The starting design is a 119-residue nanobody (VHH) that sits against a thioesterase domain-containing protein, with CDR2 along a target strand and CDR3 reaching across a neighbouring helix. All structures and binding effects described here are model predictions, not experimental findings.

Target sequence: MKKDALAGHLGIKLLEVKSGYAKATVKITKQLLNGAGVTHGGTIFSLADVVLAAASNSHGPLALALDVNIHFLKTTKEGAILTATATEDNLTRKTGLYRMEVKDDRDTLIAIAEGLVYRMDN

Starting nanobody: EVQLVESGGGLVQAGGSLRLSCAASGFTVSDYYMGWYRQAPGKQRVVVASITEPGSISYPDSVKGRFTISRDNAKNTVYLQMNSLKPEDTAVYYCAKVEFGAMGPNYHWGQGTQVTVSS

Co-folded model of the target and the binder:
């Protein structure tokens, strides 16, 4: 493959995709930490973004993110297994709104995000 | 070089069945989200079946119970079994390797195979 997706480099695995819903996981390796030795915020954001993309594109029309807000609520360390979900709050012909939650293997909320996507016409 | 080659399309009467095949090379199908999409004239490609890396499967309501996606990892091939076909299933069917990420999905498409369902 000529281009590797960032998700593939991070080891993000897409576990489930349904209409307006997605779930993915990543194991936190040493390469995914920041300089303070905790999980990089970019890793957490990338996991949330994967489920946003999968959920919003589950209906057929191409959907691209316009805006994503994320709140980082708890740190995690090497060895953590993070799971993100995206659920659909609203869907129109032109837009979709999604809520993403990132949790660790103890079901602790690590981050929460909202994503607005633009849906392309036929 | 990543390649996807669809086959198994054709003309079939309403109520009939077809099995589509997607032979992949240049990557391992079980390492990626794989999907079957269809495109009717003048329409966008829309997903009709998908399978995730661990094997989770999804269908839209329009084909649920009639279409079945599967894969054969030894042959590096993804299949779409289509039963109880209707005229509205007429479309070009595409297999895709899909990577979801920051800029939306990155698709690698096959050439497509025509399915025509007559009344």
């Amino acid at each position: 493959m000529k281009k590797d997706a960032l998700a593939g480099h991070l080891g993000i695995k897409l576990l489930e995709v349904k209409s307006g819903y997605a779930k993915a996981t990543v194991k936190i390796t040493k390469q995914l930490l920041n300089g303070a030795g905790v999980t990089h915020g970019g890793t957490i954001f990338s996991l949330a973004d994967v489920v946003l993309a999968a959920a919003s594109n589950s209906h057929g029309p191409l959907a691209l993110a316009l805006d994503v807000n994320i709140h980082f609520l708890k740190t995690t360390k090497e060895g953590a297994i993070l799971t993100a979900t995206a659920t659909e709050d609203n869907l129109t012909r032109k837009t979709g709104l999604y809520r993403m939650e990132v949790k660790d293997d103890r079901d602790t909320l690590i981050a929460i995000a909202e994503g607005l996507v633009y849906r392309m016409d036929n | 070089e990543v390649q996807l080659v669809e086959s198994g399309g054709g003309l079939v009467q309403a109520g009939g069945s077809l099995r589509l095949s997607c032979a992949a090379s240049g990557f391992t199908v079980s390492d990626y989200y794989m999907g079957w999409y269809r495109q009717a004239p003048g329409k966008q490609r829309v997903v009709v079946a998908s399978i995730t890396e661990p094997g989770s499967i999804s269908y839209p309501d329009s084909v649920k119970g009639r279409f079945t996606i599967s894969r054969d990892n030894a042959k590096n091939t993804v299949y779409l079994q289509m039963n109880s076909l209707k005229p509205e299933d007429t479309a070009v069917y595409y297999c895709a390797k899909v990577e979801f990420g920051a800029m939306g999905p990155n698709y690698h498409w096959g050439q497509g195979t025509q399915v025509t369902v007559s009344s």

Numbering is sequential along each chain and follows no antibody scheme. Binder Tyr33 in CDR1, and Thr52, Glu53, Pro54 and Ser58 in CDR2, meet the target strand from Lys13 to Val17. In CDR3, Phe100 lies against target Leu14, Ala53 and Ala54, the Ala102 backbone hydrogen-bonds to target Asp49, and Pro105 rests on target Asn57 and Leu62. From the framework, Gln44 reaches the target's C-terminal residues and Val46 touches its Gly60.

Each step is made on, and compared with, the current lead, meaning the best design so far.

## Step 1: S58D

Binder Ser58, in CDR2, hydrogen-bonds to the backbone of target Val17. In summary, S58D is a predicted improvement, and it enters the current lead. Asp58 gives up that bond and lies against target Lys18, whose positive charge probably suits the carboxylate.

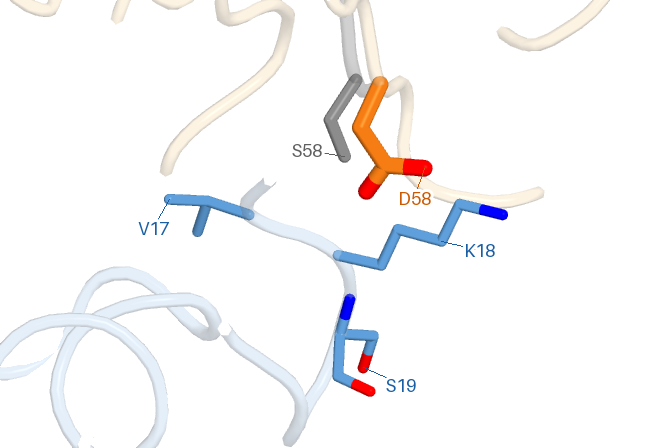
S58D is shown with the old side chain in gray, the new one in orange, and target Val17, Lys18 and Ser19 in blue. Dashes in these pictures mark polar contacts in a single prediction; some don't hold up in repeat predictions, and the text doesn't count them.

## Step 2: D58I

This swap replaces the binder aspartate beside target Lys18 with isoleucine. Its effect is to lower predicted affinity sharply, so Asp58 stays. The variant cannot be placed reliably on the target. Isoleucine offers neither aspartate's charge nor serine's hydroxyl, which suggests that the site prefers a polar partner.

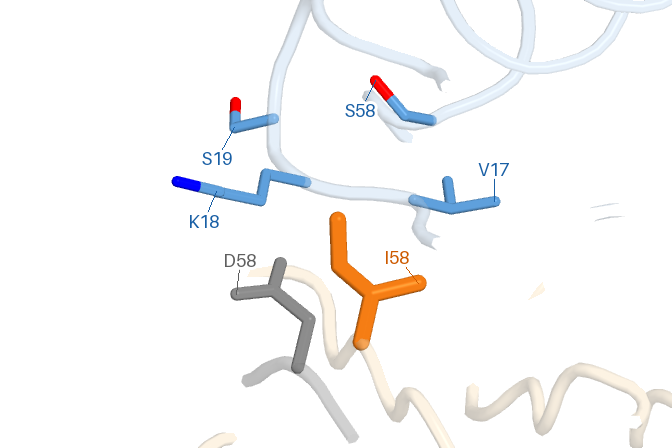
D58I is shown near target Val17, Lys18 and Ser19.

## Step 3: P105Y and Y107N

In CDR3, Pro105 rests on target Asn57 and Leu62, while Tyr107 only grazes target Asn57 and Gly60. The double mutant is classified as strongly affinity-reducing in the prediction and is set aside. No dependable binding geometry emerges. Losing proline's rigidity might loosen the loop, but the effects of the two swaps cannot be separated.

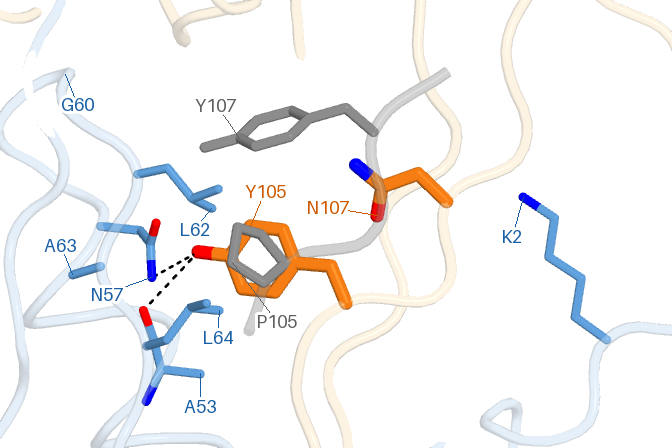
P105Y and Y107N appear with target residues including Asn57, Gly60 and Leu62.

## Step 4: T52F

Thr52, in CDR2, hydrogen-bonds to the backbone of target Leu15 and contacts Leu15 and Glu16. Within the binder, the T52F change greatly decreases computed affinity, and it is not kept. The modelled complex is too uncertain to assign contacts. A phenyl ring cannot make threonine's hydrogen bond and is probably too bulky so near the strand.

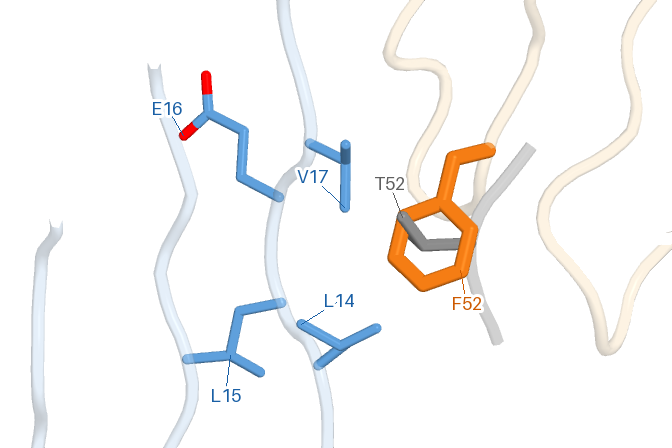
T52F is drawn beside target Leu14 to Val17.

## Step 5: T52D

Aspartate replaces the same binder threonine, which lies against target Leu15 and Glu16. Following T52D, the target is expected to be bound far worse than by the current lead, which stands. There is no trustworthy model of the new interface. Polarity alone seems insufficient here, and the carboxylate may also be repelled by target Glu16.

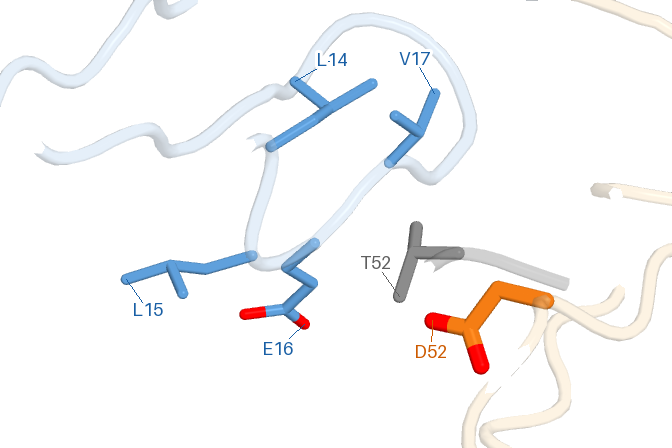
T52D is shown with target Leu14, Leu15, Glu16 and Val17.

## Step 6: A102G and Y107M

In CDR3, Ala102 bonds through its backbone to target Asp49, and Tyr107 skims target Asn57 and Gly60. The computed verdict is that the pair stabilizes binding, and both swaps join the current lead. Gly102 keeps the bond to Asp49, while Met107 has no persistent target contact. Glycine may let the loop settle more comfortably, but the contacts do not explain the gain, and neither swap can be credited alone.

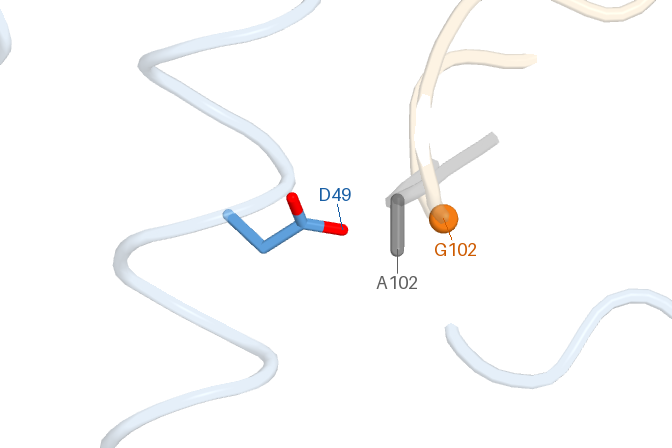
A102G is shown next to target Asp49.

## Step 7: T52F

Phenylalanine is now tested in the updated lead, where binder Thr52 still bonds to the target Leu15 backbone and touches Glu16. The predicted result is a large setback, and threonine stays. Again the binder finds no convincing placement, suggesting that the CDR3 changes do not relieve the constraint on CDR2.

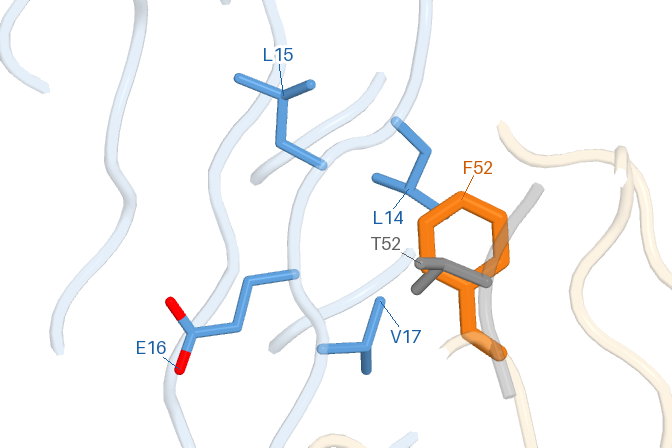
T52F appears alongside target Leu14 to Val17.

## Step 8: T52L

Leucine takes the place of binder Thr52 against target Leu15 and Glu16. What this does to the binder is lower its modelled affinity steeply, so the lead is unchanged. Its position on the target is unresolved. Like phenylalanine, leucine adds bulk and removes the hydroxyl, and either change could disturb a close approach to the target backbone.

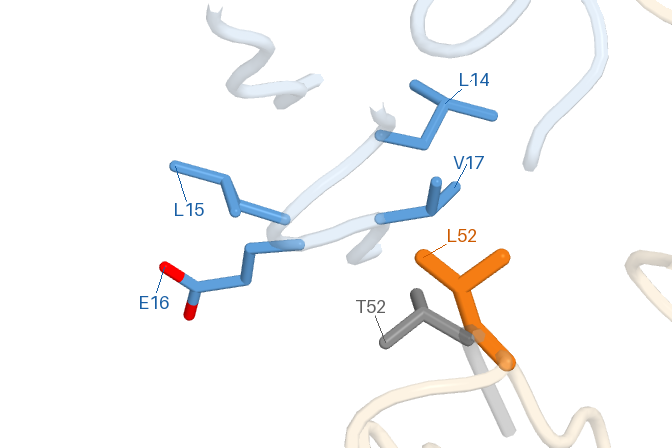
T52L is drawn with target Leu14, Leu15, Glu16 and Val17.

## Step 9: Y32D and P54Y

Tyr32 in CDR1 leans on target Lys3, and Pro54 in CDR2 on target Leu15. The prediction classes this mutant as strongly affinity-reducing, and neither swap is retained. Asp32 makes no lasting contact, Tyr54 still touches Leu15, and binder Thr52 gains packing and a backbone hydrogen bond with target Leu14. Lost aromatic contact with Lys3, or extra bulk in CDR2, could outweigh these additions.

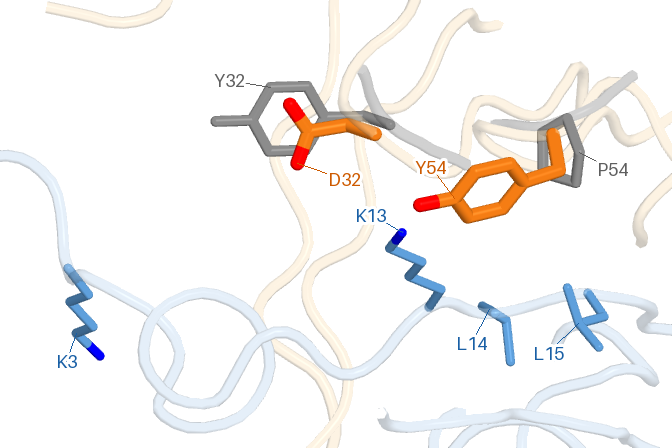
Y32D and P54Y are shown with target Lys3 and Lys13 to Leu15.

## Step 10: P54T

Binder Pro54, which rests on target Leu15, becomes threonine. This change increases the binder's predicted affinity and is carried into the current lead. Thr54 hydrogen-bonds to the backbone of target Leu14, as binder Thr52 and Glu53 now also do. Thr52 shifts both its bond and its packing from Leu15 to Leu14, and binder Gln44 loses a contact with target Pro61. Replacing the proline ring with a small residue able to donate hydrogen bonds probably lets CDR2 fit the strand's edge better.

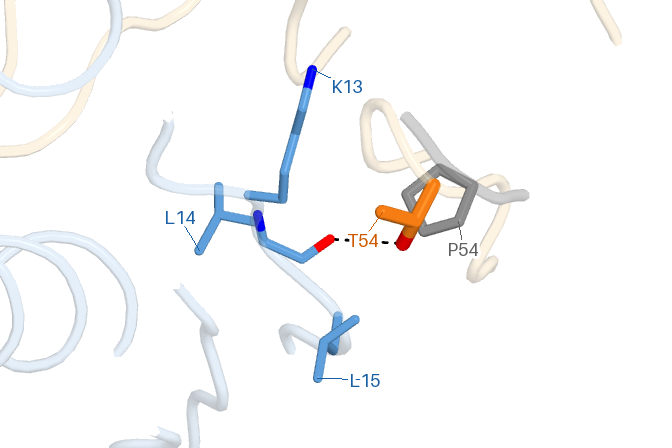
P54T is shown beside target Lys13, Leu14 and Leu15.

## Step 11: P105A

Alanine replaces the CDR3 proline that contacts target Asn57 and Leu62. After P105A, the target is predicted to be bound about as well as by the current lead, which keeps Pro105. Ala105 holds the Asn57 contact but not the one with Leu62, so neither that contact nor proline's rigidity appears essential.

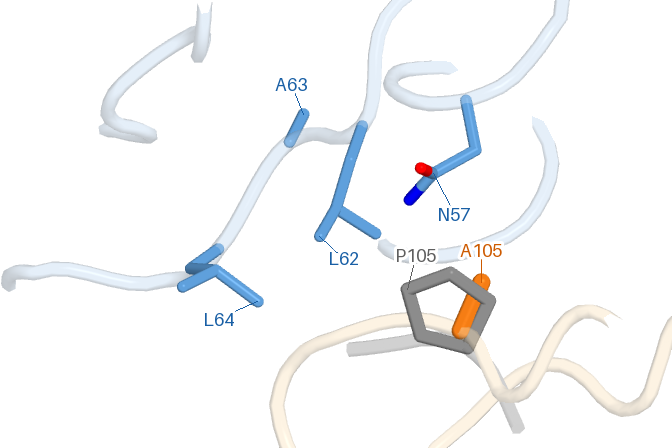
P105A appears with target Asn57 and Leu62 to Leu64.

## Step 12: E53M

Glu53, in CDR2, lies against target Leu14 and hydrogen-bonds to its backbone. E53M is judged strongly destabilizing for modelled binding and is dropped. Met53 touches target Lys13 and Leu14 without the hydrogen bond, and binder Thr52 loses contact with target Glu16. Nonpolar packing seems a poor substitute for the polar interaction here.

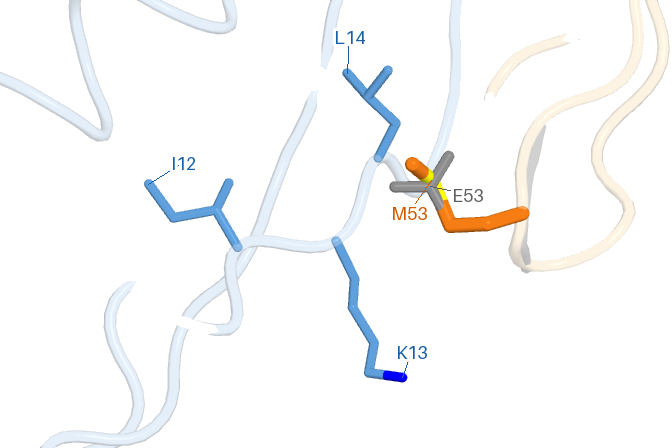
E53M is drawn near target Ile12, Lys13 and Leu14.

## Step 13: T52V and P105Y

Binder Thr52 bonds to the target Leu14 backbone and touches Leu14 and Glu16, while binder Pro105 sits on target Asn57 and Leu62. Taken together, the swaps are a major predicted setback, and the lead stands. Val52 contacts target Leu14, Glu16 and Val17 but makes no hydrogen bond, and Tyr105 adds target Leu64 to proline's partners. Valine has nearly threonine's shape, so the missing hydroxyl is a plausible cause. However, Tyr105 also appears in the unfavorable pair of step 3 and may be responsible too.

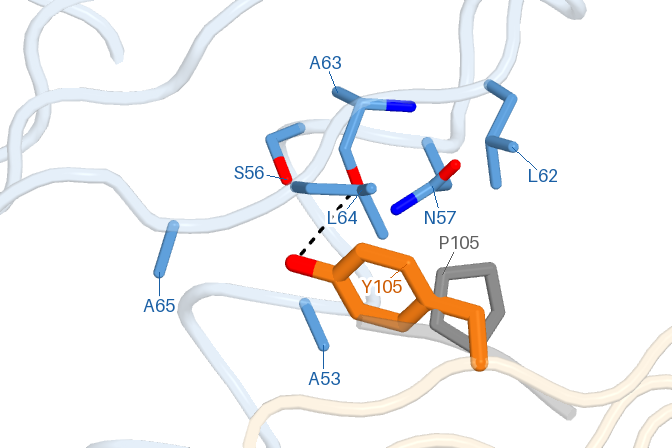
P105Y is shown among target residues including Asn57, Leu62 and Leu64.

## Step 14: T52S and E99I

Binder Thr52 engages target Leu14 and Glu16, whereas Glu99 in CDR3 only brushes target Lys3 and Asp4. The effect of the pair is to lower expected affinity severely, and neither swap is adopted. No reliable arrangement of the complex is found. Serine keeps a hydroxyl, so threonine's methyl group may matter as well, although Ile99 could instead account for the loss.

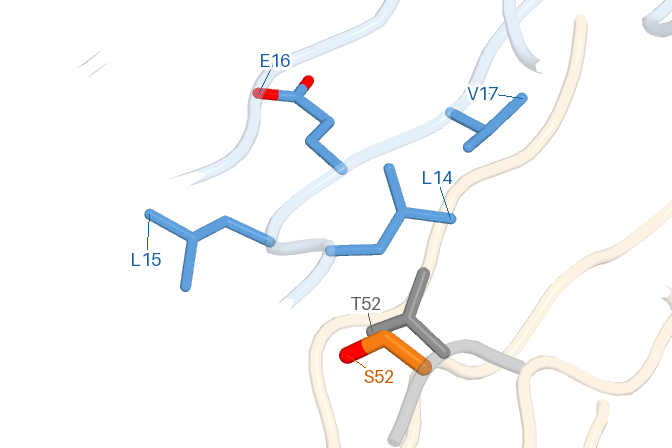
T52S is shown against target Leu14 to Val17.

## Step 15: T52N and G104P

These swaps alter binder Thr52, bonded to target Leu14, and Gly104 in CDR3, in marginal contact with target Ala63 and Leu64. The mutant's predicted class is strongly affinity-reducing, leaving the lead as it is. Asn52 and binder Thr54 bond to the target Leu15 backbone, and Pro104 meets target Leu62 and Leu64. Binder Asp58 gains a bond to the target Ser19 backbone and Phe100 reaches target Val17, but binder Tyr33 and Glu53 both lose hold of Leu14. That retreat from Leu14 may cost more than the new contacts return, whichever swap drives it.

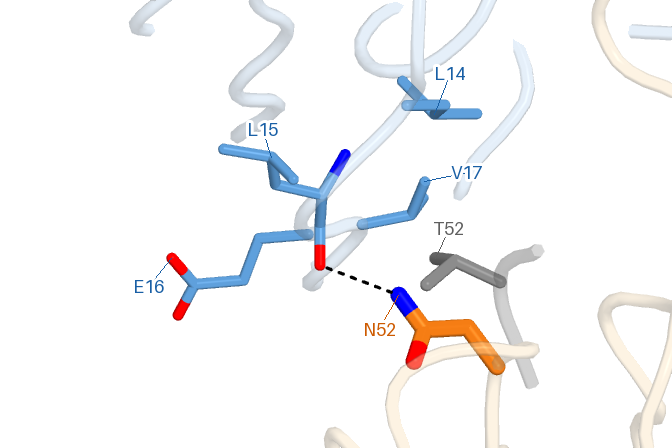
T52N appears with target Leu14, Leu15, Glu16 and Val17.

## Step 16: E53W

Tryptophan replaces binder Glu53, which touches target Leu14 and bonds to its backbone. In this binder, the change greatly decreases predicted affinity, so glutamate remains. The model gives no firm picture of the contacts. As with methionine, the loss suggests that a large hydrophobic residue cannot fill glutamate's role beside the strand.

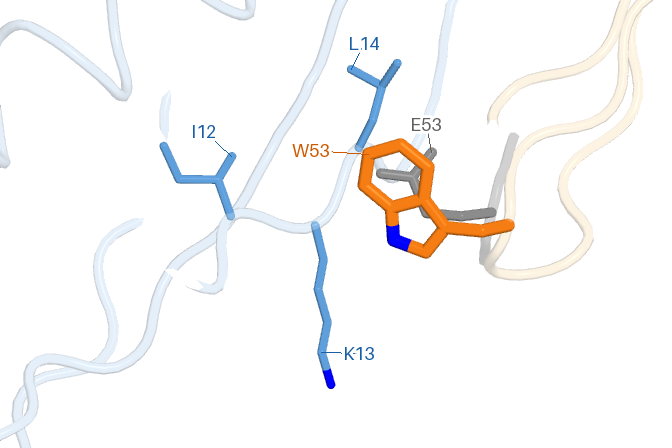
E53W is drawn beside target Ile12, Lys13 and Leu14.

## Step 17: E99R

This swap reverses the charge of binder Glu99, which lies just within reach of target Lys3 and Asp4. With E99R, the target is expected to be bound about as well as by the current lead, and the swap is not carried forward. Arg99 rests against target Ala5. Tolerance of either charge suggests a peripheral position with no decisive salt bridge.

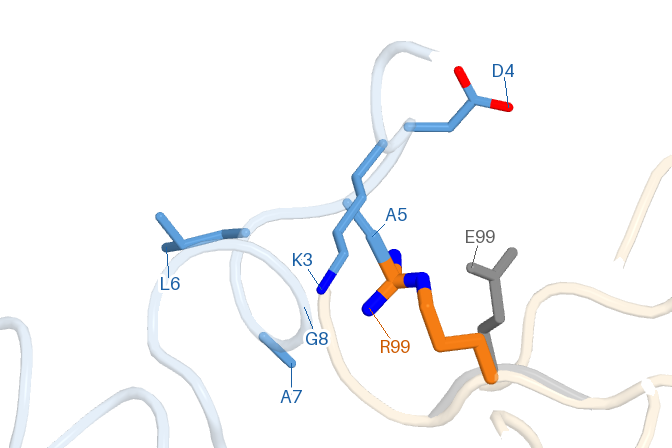
E99R is shown with target Lys3 to Gly8.

## Step 18: F100W and G104F

In CDR3, Phe100 nestles among target Leu14, Ala53, Ala54 and Asn57, and Gly104 lightly touches target Ala63 and Leu64. The predicted verdict is strongly destabilizing for binding, and the lead is retained. Trp100 keeps the same partners, Phe104 contacts Leu64, and binder Gln44 regains target Pro61. These contacts do not explain the loss, though crowding by either larger ring, or the loss of glycine's flexibility, might.

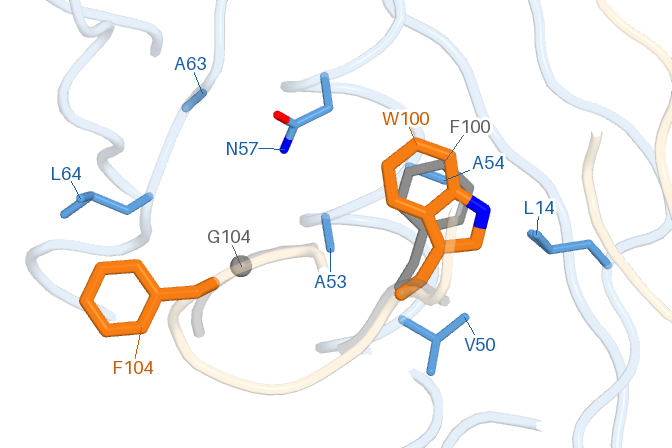
F100W and G104F appear with target residues including Leu14, Ala53, Ala54, Asn57 and Leu64.

## The final design

The best design overall carries S58D, A102G, Y107M and P54T. It is predicted to bind far better than the start, and its interface is modelled with moderate confidence.

Final nanobody: EVQLVESGGGLVQAGGSLRLSCAASGFTVSDYYMGWYRQAPGKQRVVVASITETGSIDYPDSVKGRFTISRDNAKNTVYLQMNSLKPEDTAVYYCAKVEFGGMGPNMHWGQGTQVTVSS

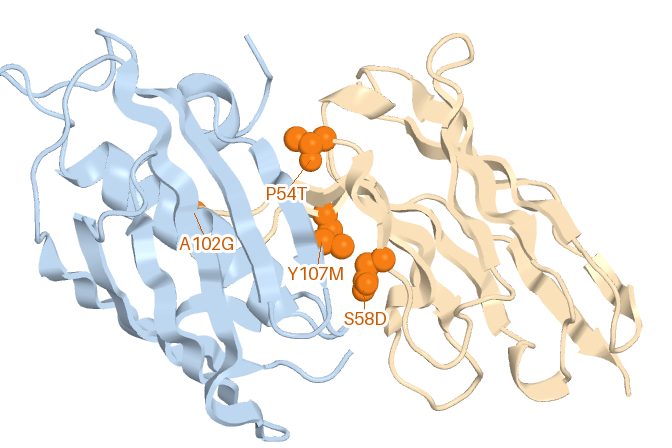
The whole final complex is shown with the target in pale blue, the binder in pale orange, and side chains that differ from the start as orange spheres.

## What this target wants from a binder

The predictions favor a polar CDR2 that hydrogen-bonds to the backbone of the target strand. Binder Thr52, Glu53 and Thr54 converge on target Leu14, binder Ser56 bonds to target Leu15, and an aspartate at binder position 58 meets target Lys18. Threonine is preferred at position 52, although valine, serine and asparagine are tested there only alongside other swaps.

Around these bonds, the favored design sets the aromatic rings of Tyr33 and Phe100 against target Leu14, with Phe100 also covering the helix. The backbones of binder Gly102 and Met103 bond to target Asp49 and Ala65, respectively, while framework Tyr37 and Val47 touch target Gly60 and His59. Gly102 and Met107 are favored as a pair. Binder position 105 accepts a compact proline or alanine, and position 99 accepts glutamate or arginine.

The predictions argue against large hydrophobic side chains at binder positions 52, 53 and 58, and against aspartate at 52. Added bulk at 54, 100, 104 or 105 is also suspect, though that evidence comes only from paired swaps. Extra contacts do not by themselves improve predicted binding, and the models favor preserving the hydrogen bonds around target Leu14.